User: The target is an archaeal DUF2267 domain-containing protein: MVSYTEKQVAMVSAVSEVLRLRKTMGAMTPEEMMRDLTKFLRYTDKEELKVLMVAAASKALSLITKTPGLRDKEVMGMIVQEMPDMISDVEANLR

The starting nanobody, numbered sequentially along its chain, is: DVQLQASGGGSVQAGGSLRLSCVASQNINRFYLLGWYRQVPGSQRERVALILVDEIEYAGSVEGRFTISRDNAKNSIYLQMNNLKPEDSAVYYCRAVNVSSYWGQGTQVTVSS

Folding the sequences together gives this model.
Amino acid sequence: MVSYTEKQVAMVSAVSEVLRLRKTMGAMTPEEMMRDLTKFLRYTDKEELKVLMVAAASKALSLITKTPGLRDKEVMGMIVQEMPDMISDVEANLR
Amino acid sequence: DVQLQASGGGSVQAGGSLRLSCVASQNINRFYLLGWYRQVPGSQRERVALILVDEIEYAGSVEGRFTISRDNAKNSIYLQMNNLKPEDSAVYYCRAVNVSSYWGQGTQVTVSS
């Protein structure tokens, strides 16, 4: 069983990696950012966490692409606020 | 909204082969996780095969027998299933994930002894 806290930590970690890449790598494509994320996904064997990390990173990437002026804290805050809904969406149809 | 249409299921004798297809209503380049899952009545869906950006992962029970692939031009993902066994019988669902998770409607695979 994956705890809610484990889900939150994994999602925050994935978003943090996207934000780190934005700061340290100039003109990375979305594919390049997500490829780097796959290295991060290898730290867990839990598929449920991998799916959540992909969803969270995809959301962060979408936010920074659509609104480049958003600061790291703003992106993270928006994702944390949406996290319960994101988890619910990813877990739908597993019952 | 993304729609996924799975097809290619059917009945086959043990040792046989089937190829599943899943067509997306949008470019599959938008999805960083694509996959096939399967479900028998009374159980949760289980992972069969995933494409994680450029990496492919298989459930141990199907490795060496099943091959997942994608064709971006056709907005499709595939599952080639060889040397099928009765325990492979299930409804197979394709999945695509970006910000949200989307599922196909499923296609039945039945493998008889």

Model: All structures and binding changes here are computed predictions, not laboratory measurements.

User: Describe how the N98R mutant binds the target compared with the starting design.

Model: It is predicted to bind about as well. The starting design has no reliable pose, while in this CDR3 mutant the backbone of R98 hydrogen-bonds to the target's S58. That bond needs no arginine side chain and brings no clear gain, so the start remains the running best.

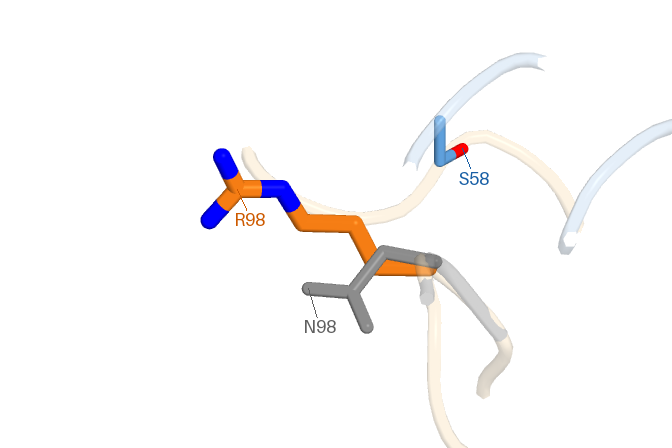
N98R near the target's S58, with the old side chain gray, the new one orange and target residues blue. Dashes in these pictures mark polar contacts in a single prediction; the discussion ignores those that don't recur across predictions.

User: Would E55W make a stronger or a weaker candidate?

Model: Weaker, the prediction suggests. It replaces a negative charge in CDR2 with a bulky aromatic ring. Neither version is placed reliably on the target, so no particular contact can be blamed.

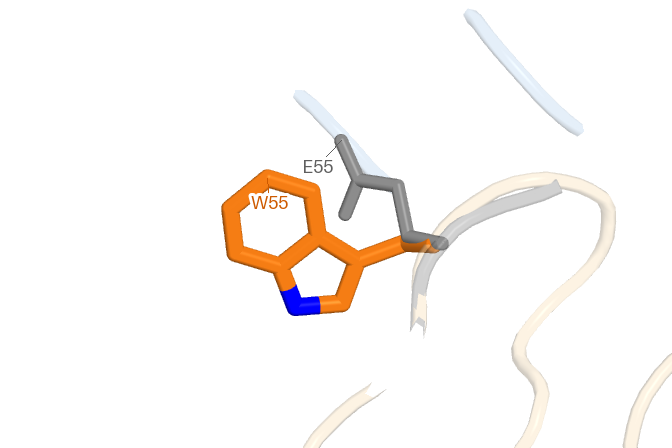
E55W, with the old binder laid onto the new pose and no target residue close enough to draw.

User: Is Y32I deleterious to binding?

Model: Yes, it is predicted to be. This CDR1 position trades an aromatic ring and its hydroxyl for a smaller, branched side chain. The pose stays uncertain, leaving the cause open.

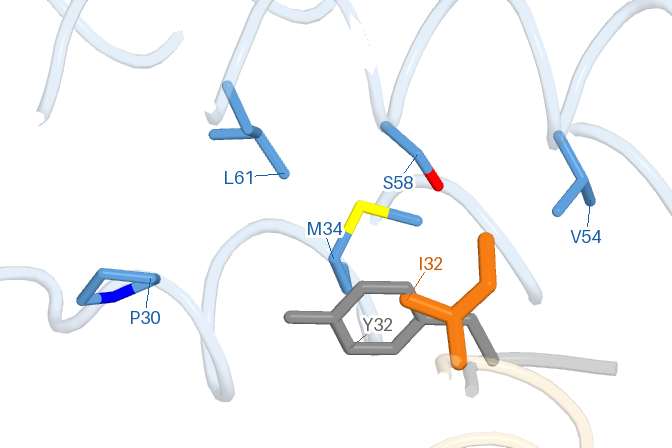
Y32I with the target's P30, M34, V54, S58 and L61.

User: Is binding better after R95D, or not?

Model: No, predicted binding is worse. The substitution reverses a charge at the base of CDR3, but there are no trustworthy contacts to compare before and after.

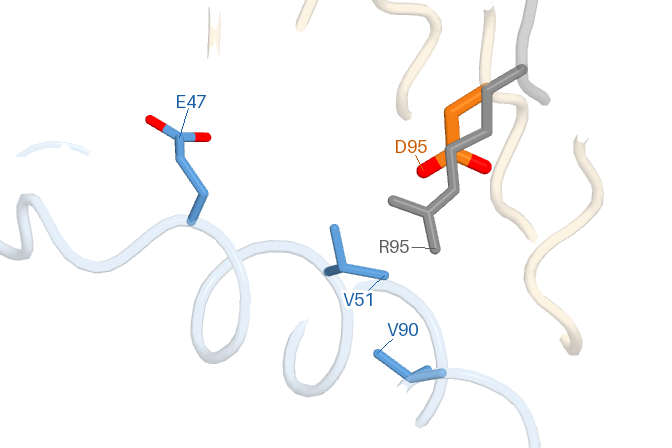
R95D with the target's E47, V51 and V90.

User: Tighter or looser binding after V99L?

Model: Looser, as modelled. Leucine keeps this CDR3 position hydrophobic while reaching farther than valine. The extra size does not help the nanobody find a well-defined pose.

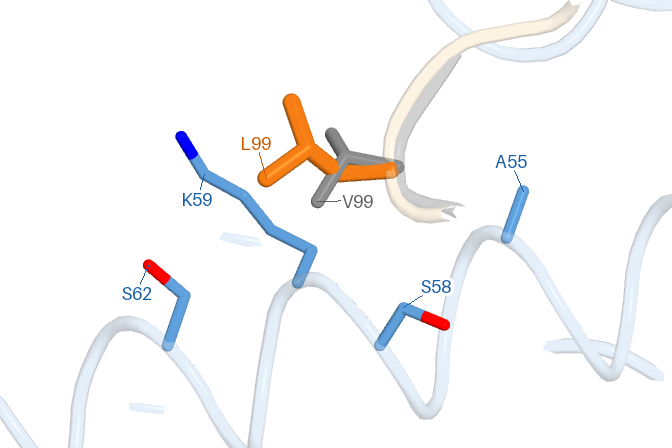
V99L with the target's A55, S58, K59 and S62.

User: How does the R95W mutant compare with the running best?

Model: It is expected to bind more weakly. Tryptophan keeps a large side chain in this CDR3 position but removes the charge, and the pose is still unresolved. Bulk alone does not seem to replace arginine.

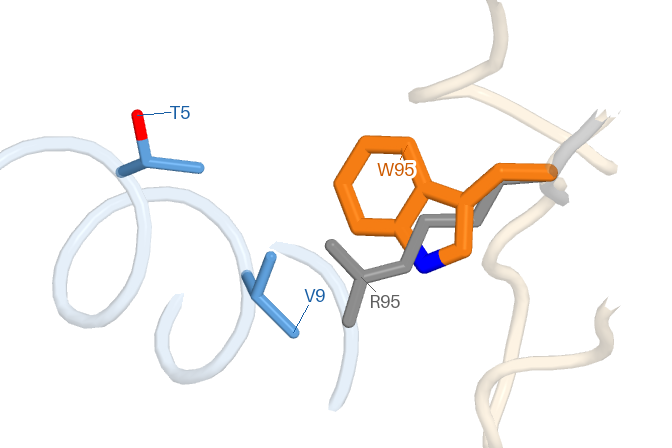
R95W with the target's T5 and V9, the old binder laid onto the new pose.

User: Would R95G be a stronger or a weaker candidate?

Model: Weaker, by prediction, and again without a dependable pose. Acidic, aromatic and absent side chains all fare worse here, which suggests that arginine's positive charge or hydrogen-bonding reach matters.

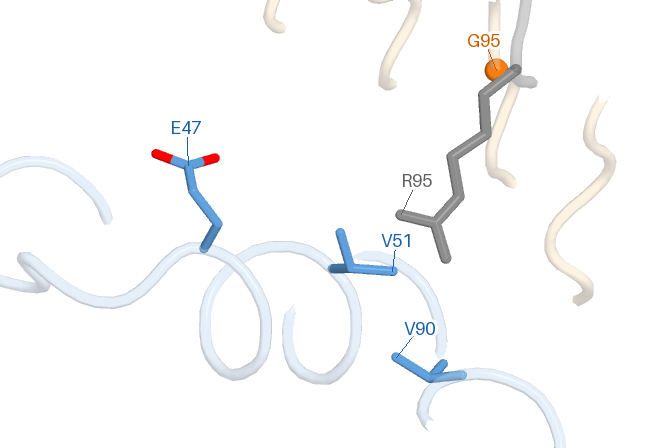
R95G with the target's E47, V51 and V90.

User: Is E55T deleterious?

Model: Yes, in the model, and the placement remains uncertain. Small, polar threonine has little in common with tryptophan, but both remove the negative charge, so that may be what this CDR2 position needs.

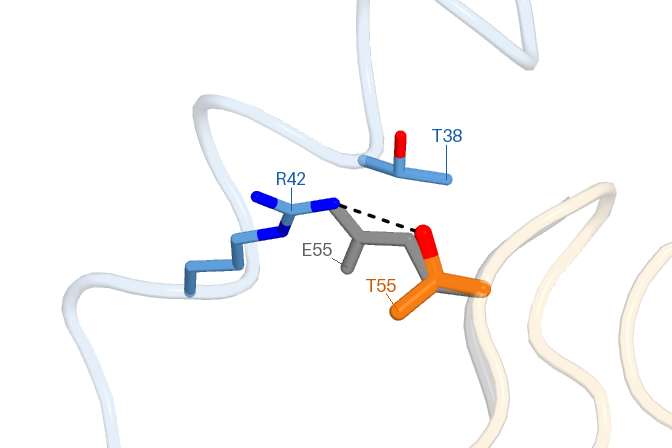
E55T with the target's T38 and R42.

User: Is binding better after S101G?

Model: No, it is computed to be worse. Glycine removes a hydroxyl and makes the CDR3 backbone more flexible, though neither pose is firm enough to show whether that is the reason. The starting design is still the running best.

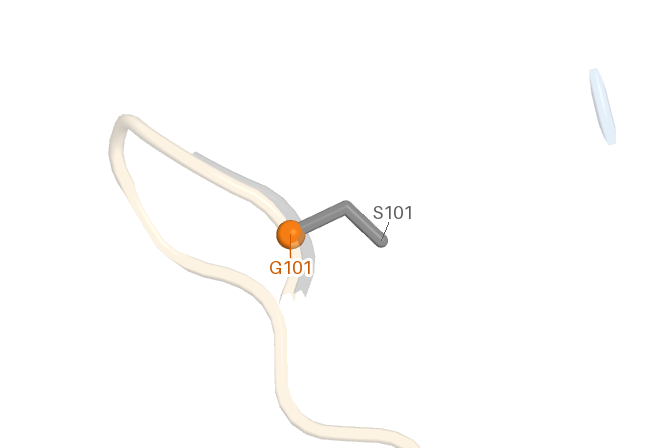
S101G, with the old binder laid onto the new pose and no target residue within drawing range.

User: Tighter or looser after S100R?

Model: Tighter, according to the prediction. Where the serine version has no settled pose, R100 in CDR3 forms a salt bridge with the target's D89. A long, positive side chain reaching that carboxylate plausibly helps anchor the nanobody. This mutant becomes the running best.

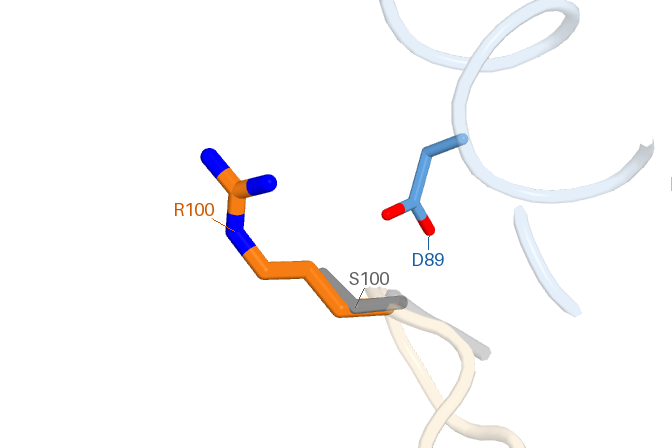
S100R with the target's D89.

User: Describe how adding N98G changes binding relative to the running best.

Model: The mutant is predicted to bind more tightly. Both N98 and G98 only graze the target's V54, A55 and S58, so the contacts do not explain the gain. Glycine may let CDR3 bend more comfortably against that helix, an option neither asparagine nor arginine offers. The running best is now S100R+N98G.

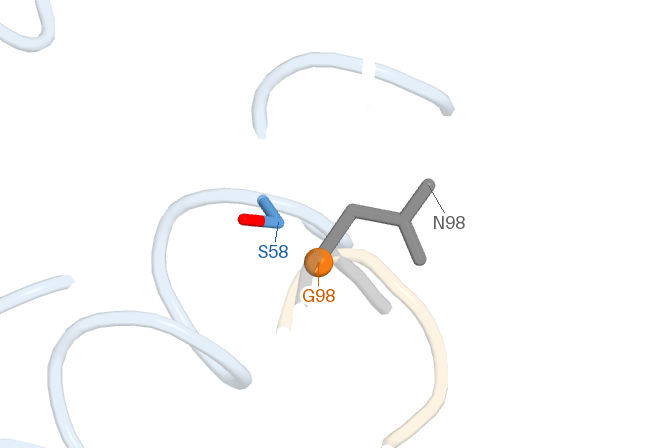
N98G with the target's S58.

User: Would L50F make a stronger or a weaker candidate?

Model: Stronger, the model suggests. In CDR2, L50 only brushes the target's E47, whereas F50 packs against the target's V51, a hydrophobic partner well suited to an aromatic ring.

Framework contacts shift too. The binder's Y37 loses its hydrogen bond and packing with the target's E47, while the binder's R45 gains packing and a backbone-to-backbone hydrogen bond with the target's L94. The benefit may come from this rearrangement as well as from the ring. L50F is carried forward.

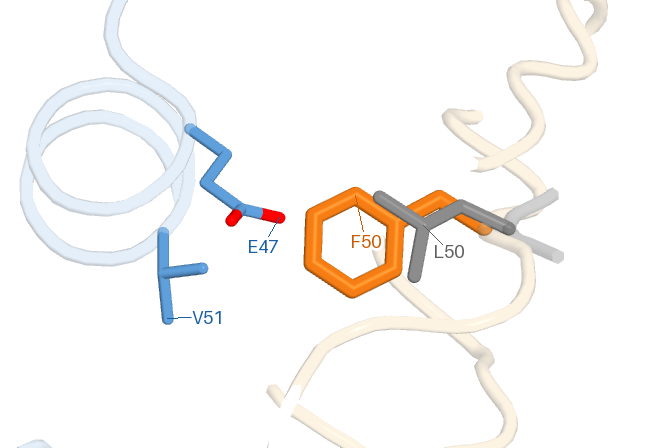
L50F with the target's E47 and V51.

User: Is F50I deleterious to binding?

Model: Yes, it is expected to be. I50 gives up the packing on the target's V51 and, like leucine, makes only slight contact with the target's E47. The binder's Y37 regains its hydrogen bond to E47, but the binder's R47 now lies near the target's like-charged K50.

The binder's R45 also loses its packing on the target's N93 and its hydrogen bonds to the backbone of N93 and L94. Both aliphatic residues seem to fill this site less well than the ring, so F50 stays.

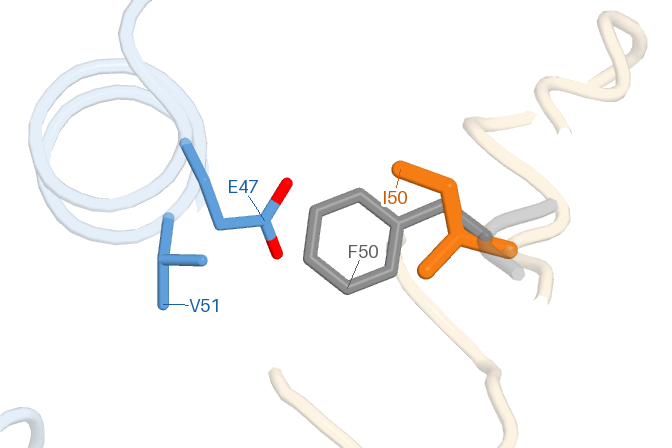
F50I with the target's E47 and V51.

User: Is binding better after L52I, or not?

Model: Yes, predicted binding is far better. L52 in CDR2 sits loosely beside the target's T38, K50 and V54. I52 packs against that K50, whose long hydrocarbon stem can accommodate a nonpolar neighbour, and the binder's E55 gains packing on the target's T38.

The two side chains are isomers, so shape is the likely cause: branching closer to the backbone may seat CDR2 more snugly. L52I joins the running best.

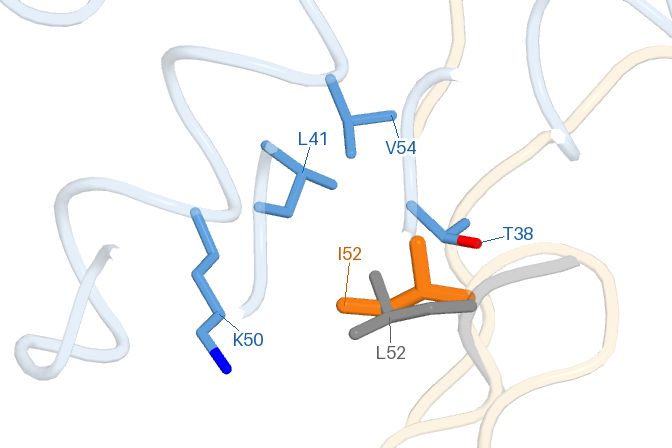
L52I with the target's T38, L41, K50 and V54.

User: Tighter or looser after S101R?

Model: Much looser, as computed. The backbone of S101 in CDR3 hydrogen-bonds to the target's D89, but R101 keeps no consistent contact, and the nanobody adopts a different pose. Since glycine also fares worse, serine may support the local backbone shape better than either a bulky or a very flexible residue. S101 is kept.

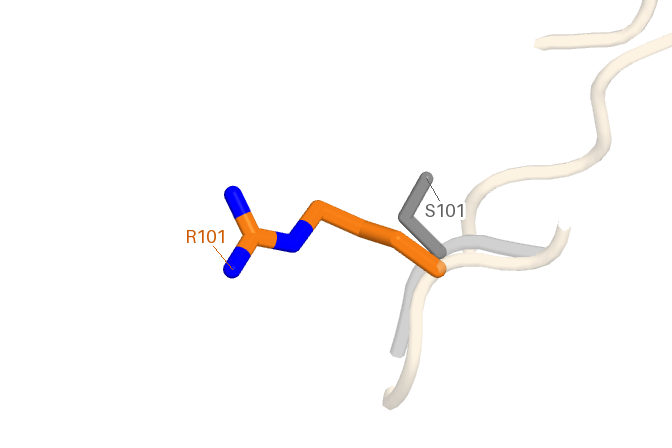
S101R, with the old binder laid onto the new pose and no target residue near enough to show.

User: How does the Y32D mutant bind compared with the running best?

Model: It is predicted to bind more weakly. Y32 in CDR1 packs on the target's M34. D32 retains that contact and adds a hydrogen bond to the target's S58, yet this does not pay off. Methionine pairs well with aromatic rings, so the missing ring could explain the decline with both aspartate and isoleucine. Y32 stays.

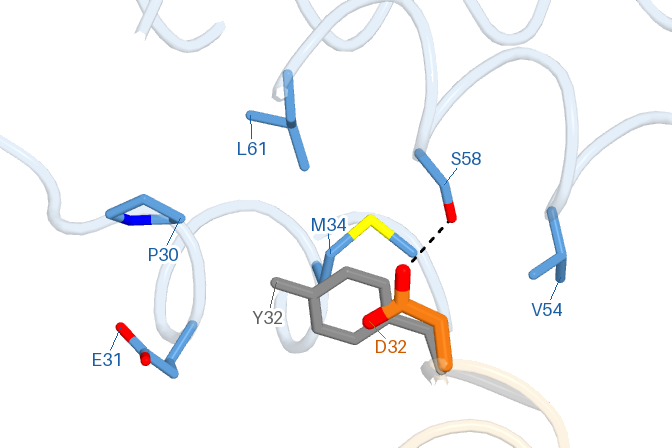
Y32D with the target's P30, E31, M34, V54, S58 and L61.

User: Would L33A be a stronger or a weaker candidate?

Model: Far weaker, by prediction. L33 in CDR1 packs against the target's V51 and V54, and with alanine the complex no longer has a reliable pose. A methyl group is probably too short to cover these valines, leaving a gap in the hydrophobic centre of the interface. L33 is retained.

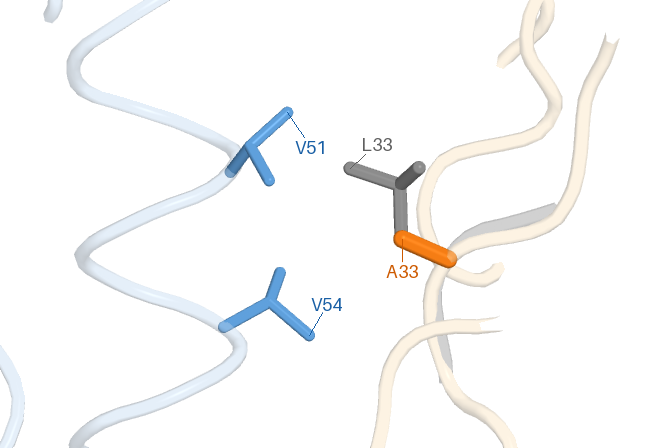
L33A with the target's V51 and V54.

User: Is I52P deleterious?

Model: Yes, it is predicted to be severely so. I52 packs on the target's K50, whereas the proline mutant cannot be placed with confidence. Proline restricts the backbone and lacks an amide hydrogen, so it may distort CDR2. Along with the leucine result, this suggests that the position needs a particular shape as well as nonpolar character.

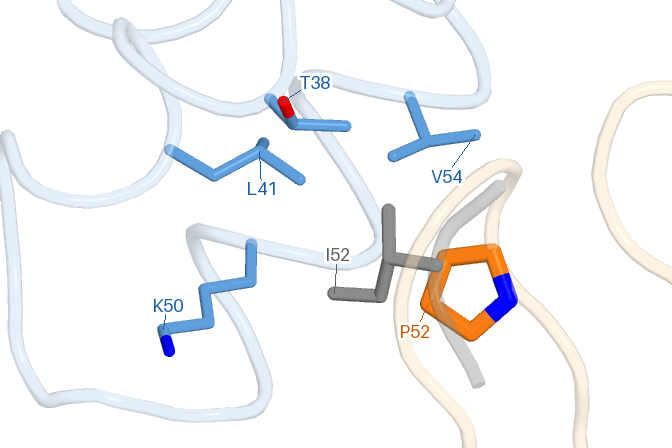
I52P with the target's T38, L41, K50 and V54.

User: Which design is best overall, and what does this target want from a binder?

Model: The best is L50F+L52I+N98G+S100R, which has a confident modelled interface and is predicted to bind far better than the start. Its sequence is: DVQLQASGGGSVQAGGSLRLSCVASQNINRFYLLGWYRQVPGSQRERVAFIIVDEIEYAGSVEGRFTISRDNAKNSIYLQMNNLKPEDSAVYYCRAVGVRSYWGQGTQVTVSS

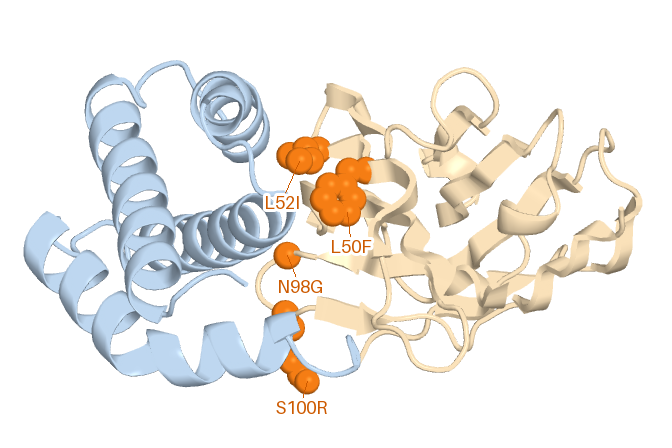
The whole final complex, with the target pale blue, the binder pale orange and side chains that differ from the start as orange spheres.

The predictions favor a closely fitted hydrophobic centre on the target's helices. The binder's L33, F50 and V97 gather on the target's V51, with L33 also reaching V54. The binder's Y32 and V53 meet the target's M34, and its I52 rests on the target's K50. The preferred side chains are aromatic at 32 and 50, leucine at 33 and isoleucine at 52.

Around that centre, they favor complementary charges. The binder's D54, E55 and E57 form salt bridges with the target's R35, R42 and K50, respectively, while its R47 and R100 pair with the target's E47 and D89. Of these, only positions 55 and 100 are probed by substitution.

The target's C-terminal stretch offers backbone hydrogen bonds: its V90 to the binder's R95, its A92 to W103, its N93 and L94 to R45, and its own R95 to Q39. In CDR3, the predictions also prefer glycine at 98, valine at 99 and serine at 101.

They disfavor removing the binder's charges at 55 or 95, replacing its rings at 32 or 50, shrinking L33, and putting proline at 52 or arginine at 101. An added hydrogen bond is no guarantee of better predicted binding, as Y32D shows.